A nanobody against a bacterial Cro/CI family-related protein

The surface this nanobody covered was mostly helical, with small nonpolar side chains in the middle and charged ones around the rim. It belonged to a bacterial transcription regulator, a Cro/CI family-related protein, and the sequence used may be just one domain of it. Structures and outcomes alike were computed rather than measured, with each change judged by how a model rated the predicted interface.

Target sequence: MPVDEPHRVLCHLDDLLERRGMTLAALADAVGVTVVNLSVLKNNRAKAVRFSTLTAICEALDCAVGELFTIAPE

Starting nanobody: QVQLVESGGGLVRPGGSLRLSCAASGSLSSFAVVGWYRQAPGKQRELVARIFKDDSPRYADSVKGRFTISRDNAKNAVYLQMNSLKPEDTAVYYCNAAKGLLSGEQYWGQGTQVTVSS

Predicted starting complex, target first:
């Protein structure tokens, strides 16, 4: 199984949290995951995210998936 | 551990209004999300509305503009104001409180019947 495959997905969690005036800890609480799990995503180090987690993050932030993730140019 | 009791259900004509209340036996402020679900006979339970600790609400598309969720942490209560009721809103309405959207630790009330009929 390959490890650390490159990808161009950018996570905009920092911008969304600032927009909402919400801390990472508050989002972790609302979603029901650890701060560590969200930090990995926030820092573009996640290899995957479950669709259920994606849905919960977007619900808690009141945002679209496309606001949370974009694809960086080559 | 926390008990939730719904009230305010009843029979109402189409276009009418009802206000549901959910009283909790313990502190609701410790729950990241509280809300209302509904289930019609033979249907799956579906989300109606939820509200987070910062009082920001979310609504199912079918009720947007007609229903308003609110909560009062001092009274350990959550409310659902239902306006412009339709026969399709007929269901048992359940109060729910959860420690997080993905958390298994959650509590349900026993439900209150809402019937919208001529």
């Amino acid at each position: 199984m390959p490890v650390d495959e490159p990808h161009r997905v950018l996570c905009h969690l920092d911008d969304l949290l600032e927009r909402r005036g919400m801390t990472l800890a508050a989002l972790a609480d609302a979603v029901g995951v650890t701060v560590v799990n969200l930090s990995v995503l926030k820092n573009n180090r996640a290899k995957a995210v479950r669709f259920s987690t994606l849905t919960a993050i977007c619900e808690a932030l009141d945002c679209a998936v496309g606001e949370l993730f974009t694809i960086a140019p080559e | 551990q926390v008990q939730l009791v719904e009230s305010g259900g009843g029979l109402v004509r189409p276009g009418g209004s009802l206000r549901l209340s959910c009283a909790a036996s313990g502190s609701l402020s410790s729950f990241a999300v509280v809300g209302w679900y509904r289930q019609a006979p033979g249907k799956q339970r579906e989300l109606v509305a939820r509200i987070f600790k910062d009082d920001s609400p979310r609504y199912a598309d079918s009720v947007k503009g007609r229903f308003t969720i609110s909560r009062d942490n001092a009274k350990n209560a959550v409310y659902l104001q239902m306006n412009s009721l339709k026969p399709e809103d007929t269901a048992v309405y359940y109060c729910n409180a959860a420690k997080g959207l993905l958390s298994g630790e959650q509590y349900w009330g026993q439900g209150t019947q809402v019937t919208v009929s001529s």

Residues are numbered sequentially along each chain, not by an antibody scheme. At the start, the nanobody's CDR3 leucines, L101 and L102, lay against the target around V31 and A56 and hydrogen bonded, main chain to main chain, with its A30 and V31. In CDR2, F52 covered the target's A30, E59 and A60, while R50, K53 and D54 formed salt bridges with the target's E59, D29 and R20, respectively. Every substitution below was in the nanobody and was made on the running best.

The first design combined F52V, G100W and L101F, and the predicted effect was strongly negative. The model could no longer place the nanobody with confidence. Valine shortened the side chain covering the target's A30 and A60, tryptophan added bulk where glycine had just grazed its D29 to G32 stretch, and phenylalanine replaced a leucine fitted against its V31 and A56. Any of these could have spoiled the fit.

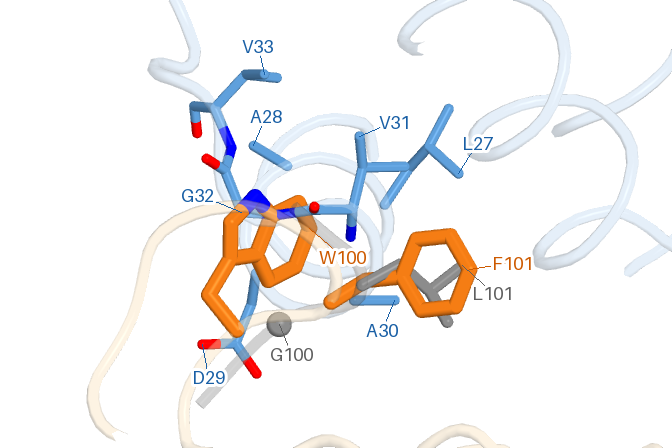
L101F and G100W laid onto the earlier pose near target residues L27 to V33, with old side chains gray, new ones orange and target residues blue. The close-ups each come from a single predicted structure, whose polar contacts are dashed; the description keeps to bonds found in a majority of the models.

S30D, A32S and K53R together were predicted to be advantageous, and this design became the running best. In CDR1, A32 had simply rested against the target's D29 and A30, whereas serine stayed against D29 and hydrogen bonded to its backbone. Arginine at 53 kept the salt bridge to that same aspartate, and position 30 had no lasting contact before or after. The new hydrogen bond was a plausible source of the gain, though no substitution was tested separately.

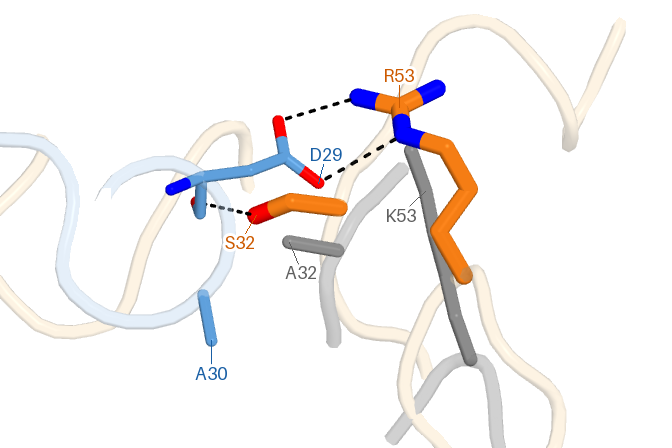
A32S and K53R beside the target's D29 and A30.

The CDR3 pair L101T and L102P was predicted to be severely damaging, leaving no reliable binding pose. The leucines had supplied backbone hydrogen bonds to the target's A30 and V31 and nonpolar cover around its A56. Threonine is shorter and more polar, and proline has no amide hydrogen and restricts the backbone, so both kinds of contact may have suffered.

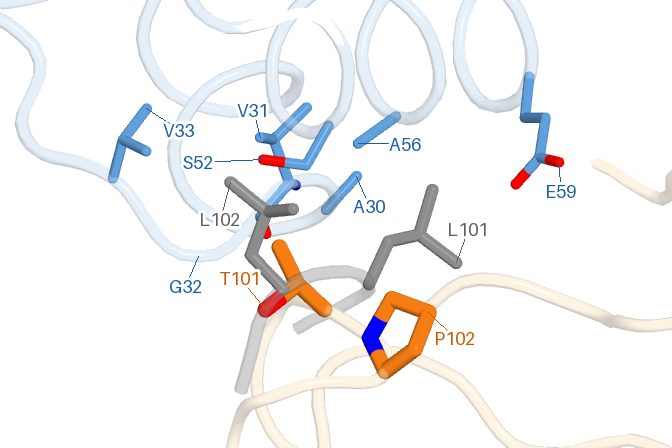
L101T and L102P laid onto the earlier pose, near the target's A30, V31, S52 and A56.

F31Y, in CDR1, was predicted to be harmless but brought no advantage. Neither ring made a persistent contact with the target, which probably explained why the extra hydroxyl mattered so little. A hydrogen bond appeared between the nanobody's R58 and the backbone of the target's E59, but the running best stood.

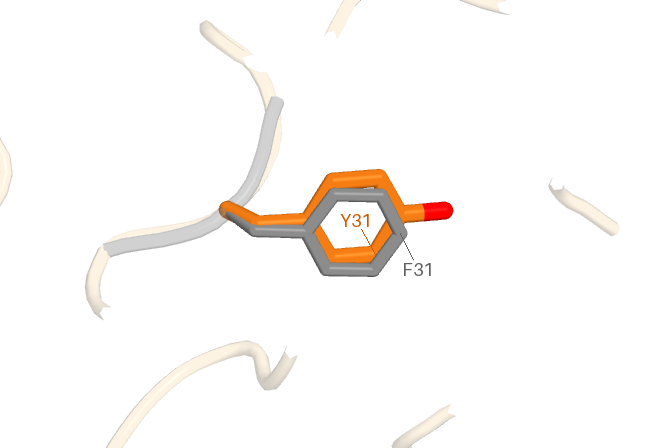
F31Y, with no target residue close enough to be drawn.

With P57A in CDR2, the predicted effect was neutral. Neither proline nor alanine engaged the target, although the nanobody's D54 settled against the target's A26. The loop apparently did not need proline's rigidity here, and the substitution was not carried forward.

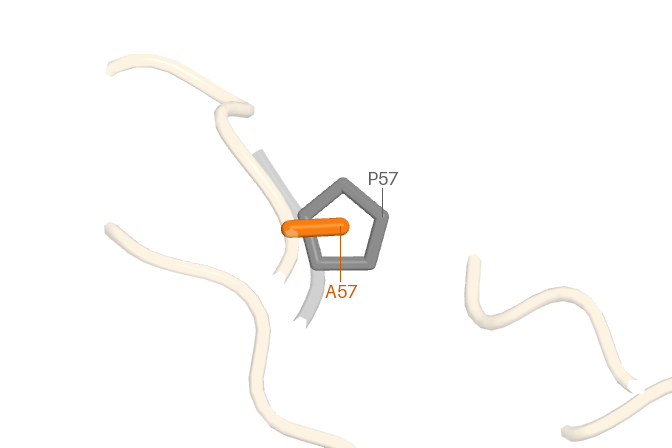
P57A, with no target residue near enough to show.

A design carrying R50Y, R58L and L101V was predicted to be very harmful, and its placement on the target became uncertain. R50 had paired with the target's E59, and R58 had hydrogen bonded to the backbone of its A60 while lying against D62. Tyrosine and leucine removed positive charge from this acidic edge, and valine offered less reach toward the target's A56 and A60. The damage could not be assigned among them.

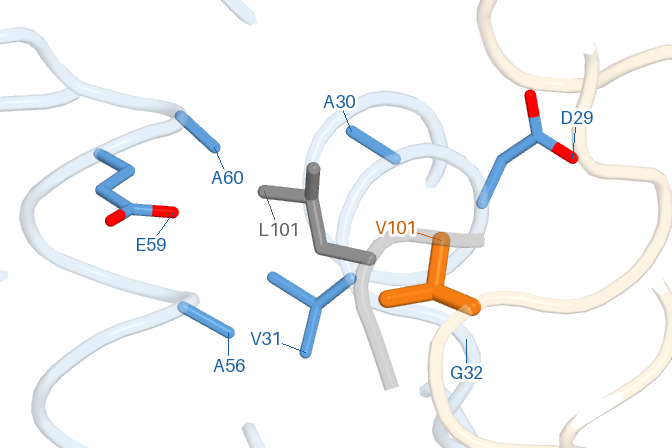
L101V laid onto the earlier pose, near the target's A30, V31, A56 and A60.

D54M on its own had a negative predicted effect. The aspartate had only brushed the target's M22, while methionine lay against its A26 and D29. Elsewhere, the nanobody's D55 met the target's M22, and R58 gained a hydrogen bond to the backbone of E59 but left D62. These contacts did not readily explain the decline. Losing a negative charge near the target's R20 may have mattered, although the original salt bridge was already absent from the running best.

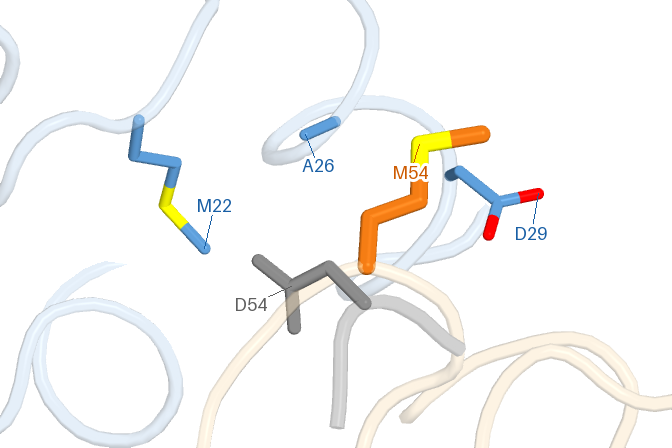
D54M with the target's M22, A26 and D29.

For D54S with S56D, the predicted effect was sharply negative, and no dependable pose emerged. Position 54 had been only lightly in touch with the target's M22 and position 56 had no regular partner, so lost contacts said little. Moving the negative charge along CDR2 may have disturbed the loop or brought it nearer the target's acidic residues.

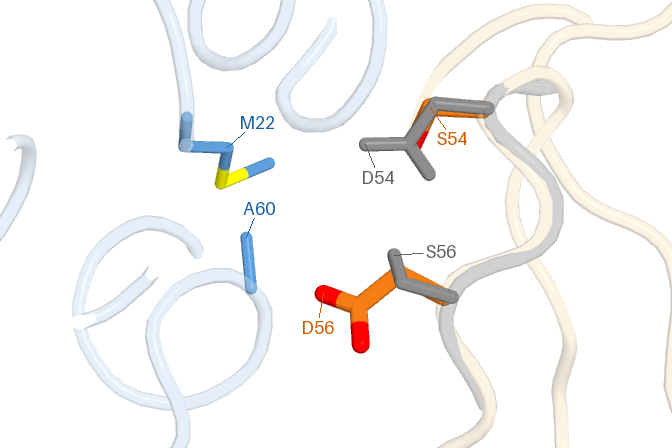
D54S and S56D laid onto the earlier pose, with the target's M22 and A60.

The single substitution L102N was predicted to be highly damaging, and the model failed to settle on a complex. Leucine had lain across the target's V31, S52, T53 and A56, with its backbone bonded to V31. Asparagine is not much smaller and could in principle make the same backbone bond, so the result suggested that this patch needed a hydrophobic side chain.

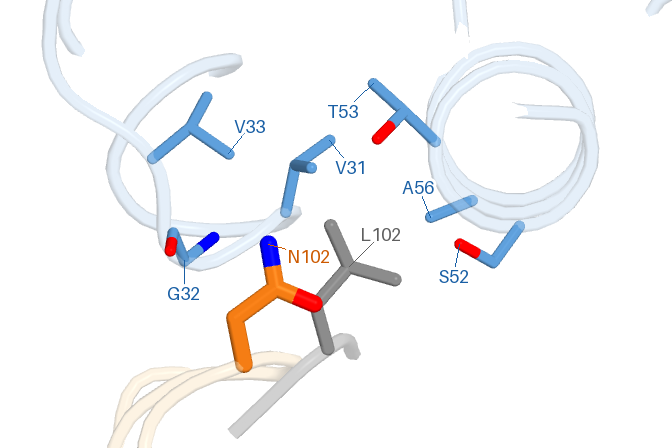
L102N laid onto the earlier pose, among the target's V31, S52, T53 and A56.

R50D, F52M and G100N together were predicted to be very harmful, with no trustworthy pose. Aspartate put a negative charge where arginine had paired with the target's E59, methionine replaced the flat ring over its A30 and A60, and asparagine added a side chain beside its V31 and G32. Charge repulsion was a reasonable suspect, but this design alone could not establish it.

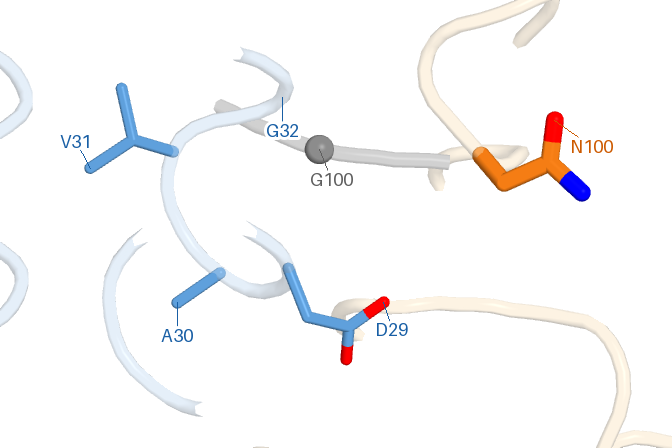
G100N laid onto the earlier pose, beside the target's D29 to G32.

G100N by itself was predicted to be helpful and joined the running best. Where glycine had hardly reached the target, asparagine rested against its V31 and G32. The nanobody's S32 gained a further hydrogen bond to the target's D29, R53 drew against D29 and D54 met A26, while L101 lost its backbone bond to V31 and L102 left T53. A modest side chain seemed to fill spare room, and the previous failure therefore pointed toward R50D, F52M or the combination.

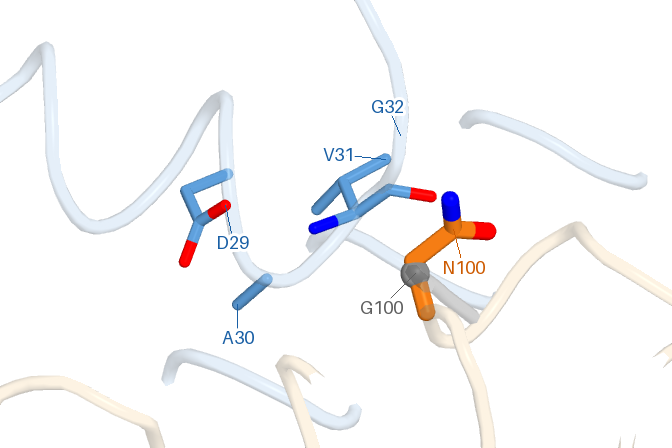
G100N against the target's D29, A30, V31 and G32.

Next came D55L and S56T, whose predicted effect was positive, and both were carried forward. Position 55 had no sustained contact as either residue, and threonine at 56 skimmed the target's M22 much as serine had. The nanobody's R53 lost its close packing against the target's D29. The contacts did not account for the gain, though shedding a negative charge near a largely acidic surface may have contributed.

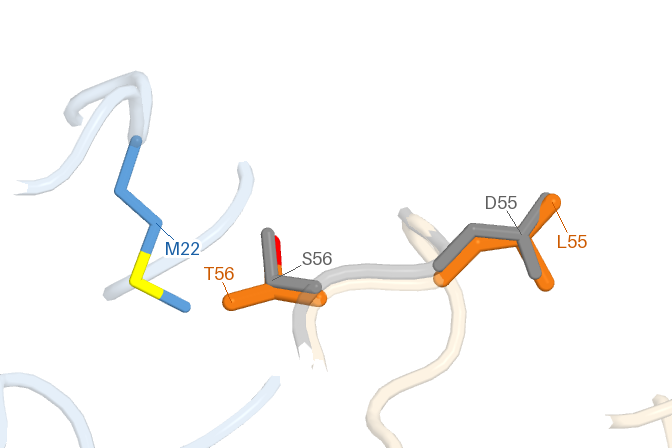
D55L and S56T near the target's M22.

Pairing R58E with L102G was predicted to be severely damaging, and the nanobody could not be docked convincingly. R58 had sat near the like charge of the target's R20, but it also bonded to the backbone of A60 and lay against L61 and D62. Glutamate could not donate that hydrogen bond and would have faced acidic neighbours. Glycine, meanwhile, removed the leucine over the target's V31, S52 and A56, which might have been enough by itself.

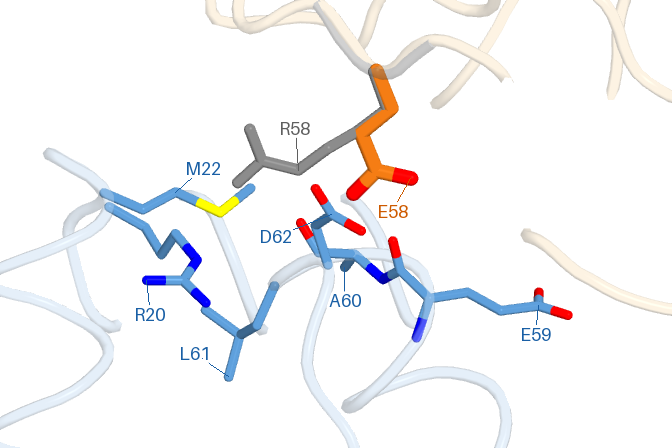
R58E laid onto the earlier pose, near the target's R20, E59, A60, L61 and D62.

D54M, L101Y and L102N gave a strongly negative predicted effect and no credible pose. D54 had been touching the target's A26, and the leucines had covered its A30, V31, S52, A56 and A60. Because D54M and L102N had each been unfavorable alone, little could be learned about tyrosine at 101.

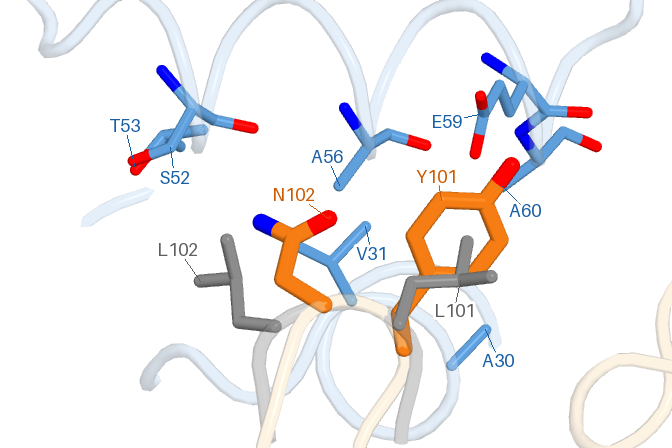
L101Y and L102N laid onto the earlier pose, near the target's A30, V31, S52, A56 and A60.

The combination of S32G, F52Y and D54A was predicted to be very harmful, although a pose remained. Glycine gave up serine's hydrogen bonds to the target's D29, tyrosine kept its A30 but lost A60, and alanine scarcely reached A26. The nanobody's R58 also lost its bond to the backbone of the target's A60. New contact between L55 and the target's M22 apparently could not offset these scattered losses.

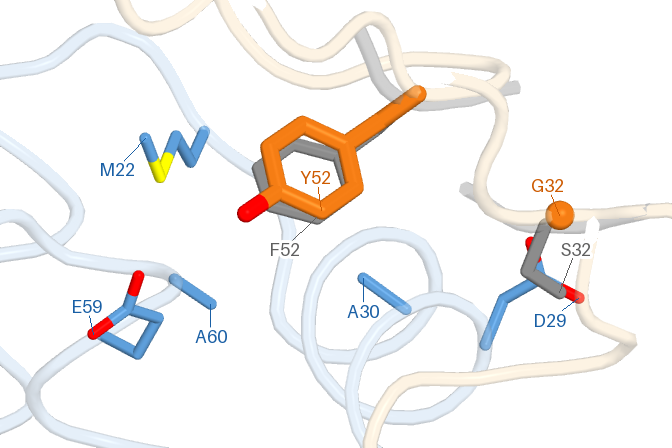
S32G and F52Y with the target's M22, D29, A30, E59 and A60.

N100Y was predicted to be highly damaging. Tyrosine lay against the target's A30 and G32 instead of V31 and G32, and the pose shifted. The nanobody's S32 lost its hydrogen bonds to the target's D29, and a salt bridge between framework K64 and the target's D62 broke. The ring was probably too large for a space that had accepted glycine and favored asparagine.

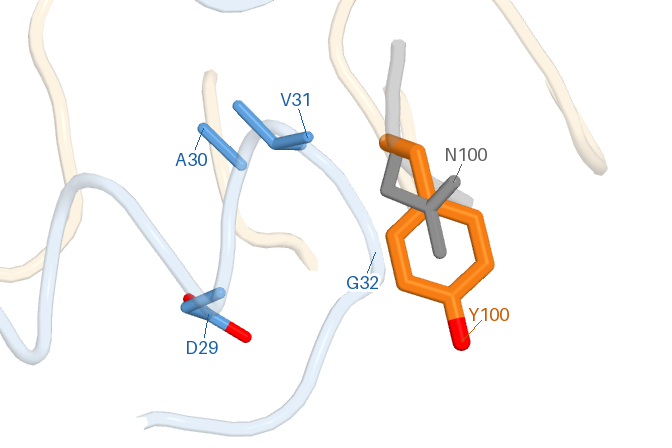
N100Y beside the target's D29 to G32.

The best design overall carried S30D, A32S, K53R, D55L, S56T and G100N. It was predicted to be far better than the starting nanobody and had a confidently modelled interface.

Final nanobody: QVQLVESGGGLVRPGGSLRLSCAASGSLSDFSVVGWYRQAPGKQRELVARIFRDLTPRYADSVKGRFTISRDNAKNAVYLQMNSLKPEDTAVYYCNAAKNLLSGEQYWGQGTQVTVSS

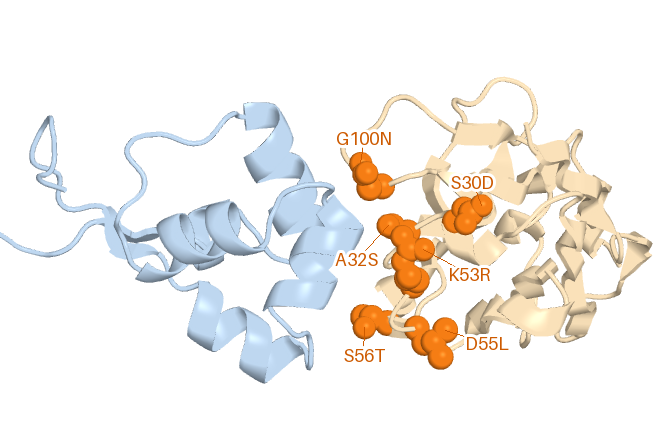
The final complex, with the target pale blue, the nanobody pale orange and side chains that differ from the start as orange spheres.

Taken together, the predictions favored a hydrophobic centre, with the binder's L101 and L102 over the target's A30, V31, A56 and A60, their backbone bonded to A30 and V31, and F52 alongside. The case was clearest for L102, since positions 101 and 52 were only changed in combination. Position 100 suited a modest side chain such as asparagine. Around the rim, the favored arrangement set a small hydrogen bond donor at 32 and a positive residue at 53 against the target's D29, R50 against its E59, and R58 and K64 toward its D62, with aspartate retained at 54. Binder positions 31 and 57 tolerated the changes tried. The predictions argued against a polar residue at 102, a large ring at 100 and methionine at 54, and, less directly, against giving up the positive charges at 50 and 58.